User: What surface does this nanobody cover on the probable GTP-binding protein EngB from a Myxococcales bacterium?

Target: MSPKSRSTESLVKHATFIKSAVWPKAYPEPESYPEIAVAGRSNVGKSSLINKLTGRKQLARVSNTPGRTQLLNFFLINERFTLCDLPGFGYAKVPLSIKKQWGQMLELYLTRREPLRALLILMDIRRTPGEWERNLVTLGSAYGWGIIPIVTKADKLSRSQQKPAIQKIAKTIGLNAKQVIPCSSLNGNGMIDVWRAIQAYVDTPFVPLGDLESEAFTQDHSES

Starting binder: QVQLVESGGGLVQPGGSLRLSCAASGFISNIKLIGWYRQAPGKQRELVARFQNDGRTYYADSVKGRFTISGDNAKNTVYLQMNSLKPEDTAVYYCNALKLTIPGTLTVTLYWGQGTQVTVSS

A model of the two together, with the target as the first chain:
């Protein structure tokens, strides 16, 4: 009984599906639970990361169920924080109406979800991130929620190849390379670091983004 | 594009008041955040106060209770009423806006004004 490194699977004692949602009225009630969201382009390995992090294949299956791949999917972890699995972005063969729905859904979630503490941004270590990832970083800085940049599939590169790839990715999205967490769902490397980054935000007392001031300025008070 | 023009800065004694204005023009639809940052010499720019698109306001702890953000939709103008000013409030104050557009993707654009100097000294 000598674990070389603790598996995040042993740290996730409970993980249950709460619900799916598209629009703010359907979000889980803003409870005292802090919330962490997960974002990434399609095929970045988001489902595999969630499975490896939690040890719960059923969580990824919920998000990959036909009819749910384009929804926000909310999970309660350890009765302590909510994990929100955002729909993948960048499907090459998706109708324009679906792309618009993704954008609107993500805009409303990222700009209105009070318990959101941080966003995991998953990027394939072998690919250059684009405007989408830069936009998420900018939005997080502006709204005050955290950014946890993760490069997935790190096992596809040698250790000597990983550092320059991470440096390029970090420069492209405007973040420090030391902030970027390399990980592999194949061998589990980096999952403890991902968990620790999540817990740092979960353990910080929740502070609302602001007080309601509806009478002073009404521009852009849209609920849509 | 969006243009932001600040006015109302100046020199004031400690305990005094100033009102900053930020007039927005151009394609101002879809602005989701608008507010004020400040930067003192040798310091990083910091958020002071802002409106959010859901009606919420934010104030930095250092100005809470002394500064009030407000707006006039007819003039597309946001104001920062600064009362009980302290020497520590001396800075260049910048209006900032965040615009989101979704023409098939999520696009985030930041706009900054030129800044207006506020100096609090006796």
């Amino acid at each position: 009984m000598s674990p070389k490194s603790r598996s995040t699977e042993s740290l996730v004692k409970h993980a249950t599906f709460i619900k799916s949602a598209v629009w703010p009225k359907a979000y889980p009630e803003p409870e005292s639970y802090p919330e962490i969201a997960v974002a990434g382009r399609s095929n970045v390995g988001k489902s595999s990361l969630i499975n490896k992090l939690t040890g719960r294949k059923q969580l990824a299956r919920v998000s990959n169920t036909p009819g749910r791949t384009q929804l926000l999917n909310f999970f309660l972890i350890n009765e302590r924080f909510t994990l929100c699995d955002l729909p993948g972005f960048g499907y090459a063969k998706v109708p324009l109406s679906i792309k618009k729905q993704w954008g609107q859904m993500l805009e409303l979630y990222l700009t209105r979800r009070e318990p959101l503490r941080a966003l995991l941004i998953l990027m394939d270590i072998r690919r250059t991130p684009g405007e989408w990832e830069r936009n998420l970083v900018t939005l997080g800085s502006a709204y005050g929620w955290g950014i946890i940049p993760i490069v997935t599939k790190a096992d596809k590169l040698s250790r000597s190849q990983q550092k320059p790839a991470i440096q390029k990715i970090a420069k492209t999205i405007g973040l420090n390379a030391k902030q970027v967490i390399p990980c592999s769902s194949l061998n589990g490397n980096g999952m403890i670091d991902v968990w620790r980054a999540i817990q740092a935000y979960v353990d910080t007392p929740f502070v609302p983004l602001g007080d309601l001031e509806s009478e002073a300025f009404t521009q852009d008070h849209s609920e849509s | 594009q969006v243009q932001l023009v600040e006015s109302g800065g100046g020199l004031v004694q400690p305990g005094g008041s100033l009102r900053l204005s930020c007039a927005a023009s151009g394609f101002i639809s879809n602005i989701k955040l608008i507010g004020w940052y400040r930067q003192a010499p040798g310091k990083q720019r910091e958020l002071v106060a802002r409106f959010q698109n859901d009606g919420r306001t934010y104030y930095a702890d250092s100005v809470k209770g002394r500064f009030t953000i407000s707006g006039d939709n007819a003039k597309n103008t946001v104001y920062l009423q600064m009362n009980s000013l302290k020497p520590e409030d001396t800075a260049v104050y910048y209006c900032n806006a965040l615009k989101l557009t979704i023409p098939g993707t999520l696009t985030v654009t930041l706009y900054w004004g030129q800044g207006t100097q506020v100096t609090v000294s006796s």

Model: Its CDR3 lies across a largely hydrophobic helical surface around target Trp132 and Leu139, while CDR2 follows the target loop around Asp211. Numbering is sequential along each chain. All structures and outcomes here are computed, so experiments might show otherwise.

User: Does Y58N/P103F weaken binding? Binder Tyr58 grazes target Leu209 and Gly210, and binder Pro103 has no lasting contact.

Model: No, predicted binding is stronger. Asn58 remains peripheral, but Phe103 in CDR3 rests against target Leu96, Lys99 and Lys100. The ring probably helps by covering their hydrocarbon portions, though neither substitution is isolated. This candidate becomes the working design.

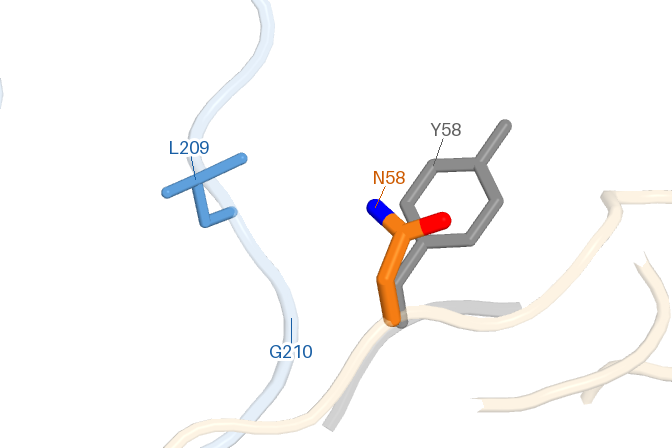
Y58N beside target Leu209 and Gly210, with the old side chain gray, the new one orange and target residues blue. Throughout, dashed lines are the polar contacts of just the one model drawn; a bond that most other predictions lack is treated as absent in the text.

User: Is L33I/Q52R worse than the working design? Binder Leu33 meets target Ala142 and Tyr143, while Gln52 skims target Thr111, Tyr143 and Leu209.

Model: Yes, it is predicted to bind worse. Ile33 keeps the same partners, and Arg52 reaches target Tyr143 and hydrogen-bonds to Thr111's backbone. However, the binder shifts and its Arg56 loses that same bond. Isoleucine's different branching may contribute.

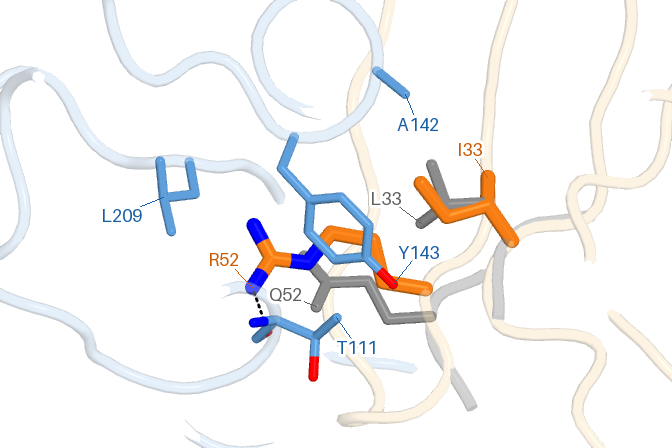
L33I/Q52R with target Thr111, Ala142, Tyr143 and Leu209.

User: Is R56L/V108N a help, a hindrance or neither? Binder Arg56 bonds to target Thr111's backbone and touches Leu212; binder Val108 covers target Asn135, Thr138 and Leu139.

Model: A major predicted hindrance. No reliable pose emerges, so new contacts are unknown. Leucine cannot make arginine's hydrogen bond, and polar asparagine probably suits target Leu139 poorly.

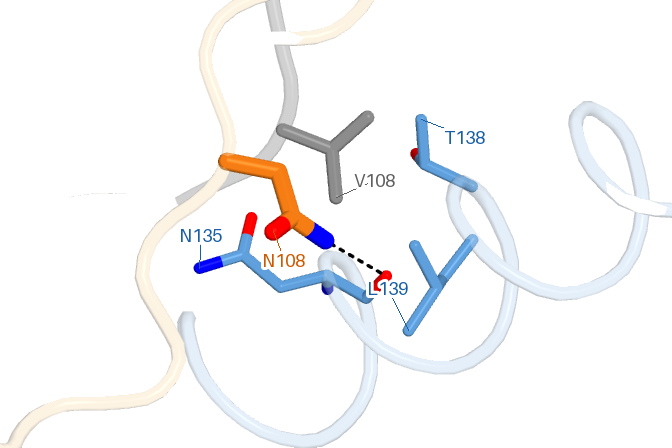
V108N with target Asn135, Thr138 and Leu139.

User: Does I28L/N30Y weaken binding? Neither CDR1 residue consistently touches the target.

Model: Not weaker, just about equivalent in the predictions. Neither replacement finds a steady partner, which likely explains it. The working design stays unchanged.

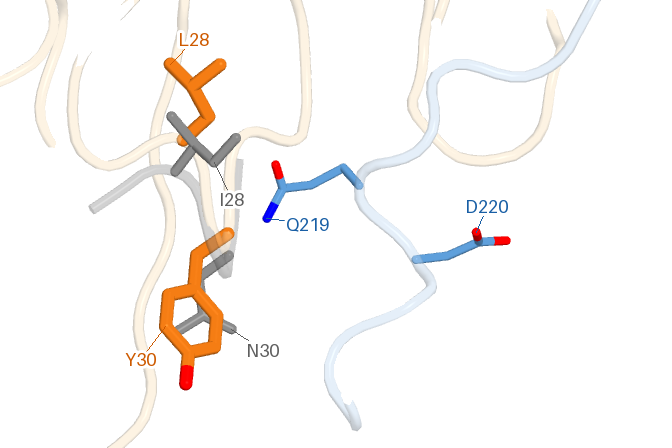
I28L/N30Y with target Gln219 and Asp220.

User: Is binding worse after L100D/F103I? Binder Leu100 touches target Glu107 and Leu139, and binder Phe103 covers target Leu96, Lys99 and Lys100.

Model: Yes, modelled binding is worse. In a shifted pose, binder Asp100 sits near target Glu107, and binder Ile103 only brushes target Lys100. Charge repulsion and lost packing plausibly outweigh a new salt bridge from binder Asp54 to target Arg112.

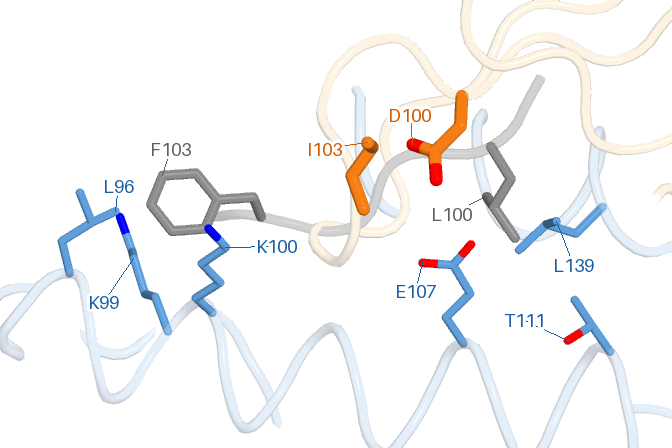
L100D/F103I with target Leu96, Lys99, Lys100, Glu107 and Leu139.

User: What is your verdict on I34N/F103S? Binder Ile34 currently lacks a steady contact, while Phe103 has those same three partners.

Model: A large predicted setback, with no trustworthy pose. Serine is too small to replace the ring's packing, and asparagine at position 34 might disturb the nanobody's own core.

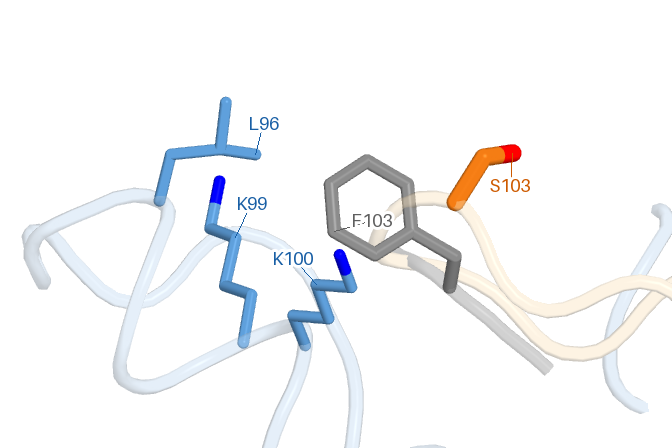
F103S with target Leu96, Lys99 and Lys100.

User: Does T57Q/V108N make a weaker binder? Binder Thr57 pairs backbones with target Gly210, and binder Val108 sits against target Asn135, Thr138 and Leu139.

Model: Yes, much weaker by prediction, and its placement is uncertain. Both candidates containing V108N fare badly, suggesting a need for nonpolar packing there, although each carries another substitution.

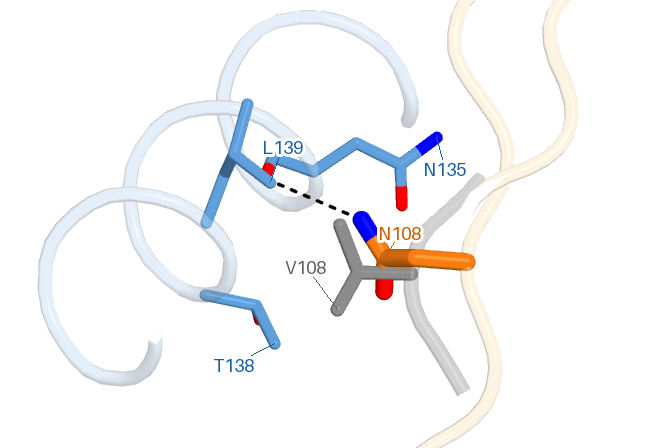
V108N beside target Asn135, Thr138 and Leu139.

User: Is T57I/L98R worse than the working design? Thr57 makes that backbone bond, and binder Leu98 touches target Leu139.

Model: Yes, it is expected to bind far worse. There is no dependable pose to inspect, but burying arginine's charge against a leucine could be costly.

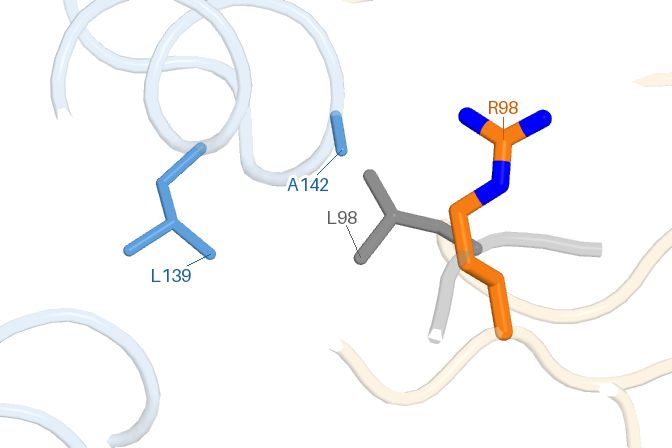
L98R with target Leu139 and Ala142.

User: Does I102F/V108Y help or hinder? Binder Ile102 contacts target Gly103, Leu106, Glu107 and Trp132; binder Val108 contacts target Asn135, Thr138 and Leu139.

Model: It greatly hinders predicted binding. Binder Phe102 moves to target Leu96 and Lys100, while binder Tyr108 keeps target Leu139 and hydrogen-bonds to Glu107, which loses its salt bridge with binder Lys32. The rings may be too bulky for the original fit, displacing the binder.

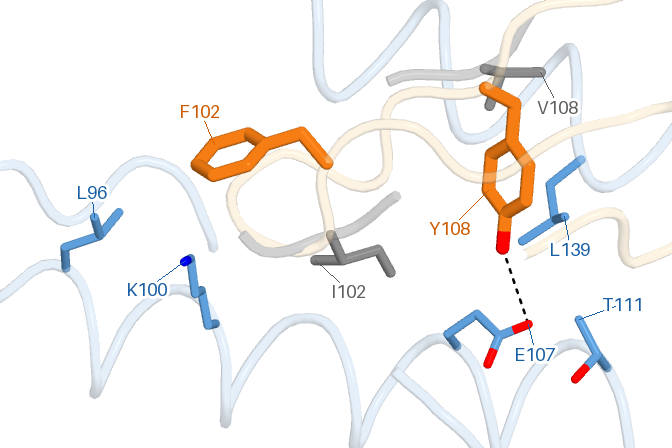
I102F/V108Y, with the old binder laid onto the new pose, near target Leu96, Lys100, Glu107 and Leu139.

User: Does R50W/R56E weaken binding? Binder Arg50 bonds to target Ala142's backbone; Arg56 bonds to target Thr111's backbone and touches Leu212.

Model: Yes, computed binding is far weaker. The pose moves, with Trp50 against target Tyr143 and Glu56 scarcely reaching target Leu209 and Gly210. Both arginine bonds disappear, and glutamate probably suits this acidic neighborhood poorly.

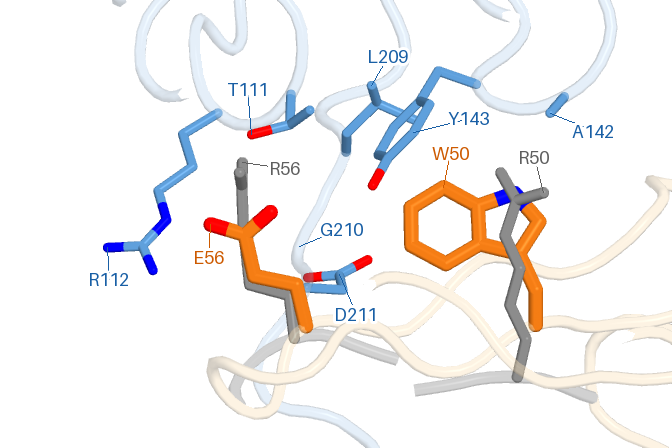
R50W/R56E with target Thr111, Ala142, Tyr143, Leu209 and Gly210.

User: Is binding worse after Q52R/L106V? Binder Gln52 skims target Thr111, Tyr143 and Leu209. Binder Leu106 touches target Trp132, Asn135 and Leu136, its backbone bonding to Asn135.

Model: No, it is predicted to bind better. Arg52 bonds to target Thr111's backbone and lies against Tyr143 and Leu209. Binder Val106 trades target Trp132 for Phe89, and binder Asn53 gains hydrogen bonds to target Thr111 and Tyr143. This richer CDR2 network may explain the gain, though Q52R's earlier result suggests its companion matters. Both substitutions join the working design.

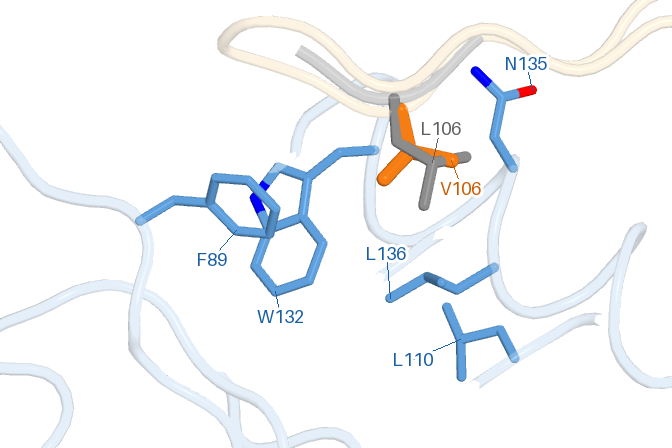
L106V with target Phe89, Trp132, Asn135 and Leu136.

User: Is N53S/V106L a help, a hindrance or neither? Binder Asn53 makes those two bonds, and binder Val106 touches target Phe89, Asn135 and Leu136.

Model: A predicted hindrance. Ser53 only grazes target Asp220 and His221, while binder Leu106 swaps target Phe89 back for Trp132. The lost hydrogen bonds, the altered packing or both could be responsible.

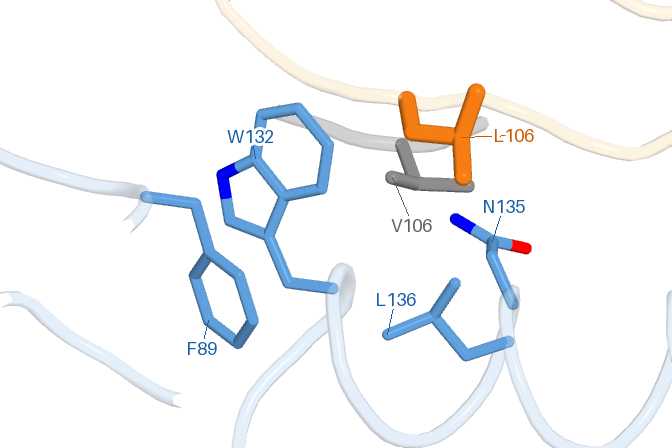
V106L with target Phe89, Trp132, Asn135 and Leu136.

User: Does N53D/R56K weaken binding? Binder Asn53 bonds to target Thr111 and Tyr143; Arg56 now forms a salt bridge with target Glu114 and lines Leu209 through Leu212.

Model: No, predicted binding is about the same. Lys56 keeps only the salt bridge. Asp53 sits near like-charged target Glu107 but pairs with target Arg112, perhaps offsetting the losses. Neither substitution is kept.

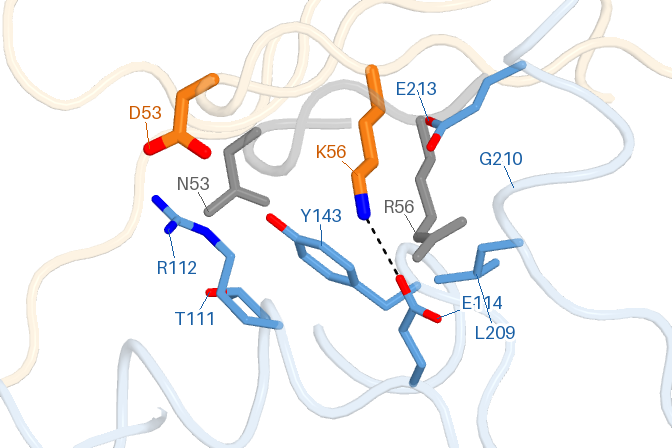
N53D/R56K with target Thr111, Arg112, Glu114 and Tyr143.

User: Is R52V/T57S worse than the working design? Binder Arg52 engages target Thr111, Tyr143 and Leu209; Thr57 now bonds to target Asp211's backbone and to Glu213.

Model: Yes, modelled binding is worse. The binder shifts, Val52 has no stable partner, and Ser57 merely brushes target Gly210 and Asp211. The smaller side chains probably loosen CDR2's hold on that loop.

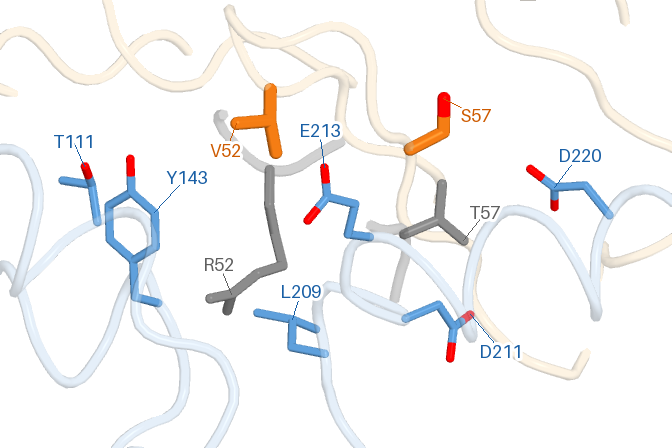
R52V/T57S with target Thr111, Tyr143, Leu209, Asp211 and Glu213.

User: Which design comes out best, and what does this target want?

Model: The best predicted binder carries Q52R/Y58N/P103F/L106V: QVQLVESGGGLVQPGGSLRLSCAASGFISNIKLIGWYRQAPGKQRELVARFRNDGRTNYADSVKGRFTISGDNAKNTVYLQMNSLKPEDTAVYYCNALKLTIFGTVTVTLYWGQGTQVTVSS

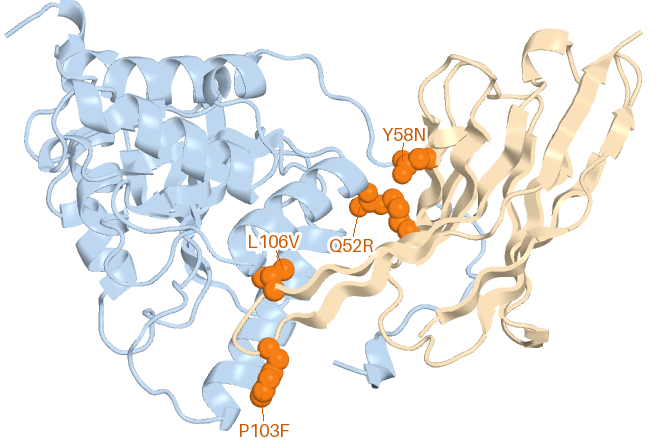
The whole complex, with the target pale blue, the binder pale orange and side chains that differ from the start as orange spheres.

Because substitutions come in pairs, individual preferences are inferences. In the binder's CDR3, the predictions favor an aromatic ring at 103 and aliphatic side chains at 98, 100, 102, 106 and 108 against the target helices. In CDR2, they favor arginines at 50 and 52 that reach the target backbone, a polar partner such as asparagine at 53, a positive charge at 56 near target Glu114, and threonine at 57 along the loop. The best design also retains Lys32 opposite target Glu107.

They disfavor charged or polar replacements in the binder's hydrophobic CDR3 patch, bulky rings at 102 and 108 together, and stripping CDR2 of its positive, hydrogen-bonding side chains.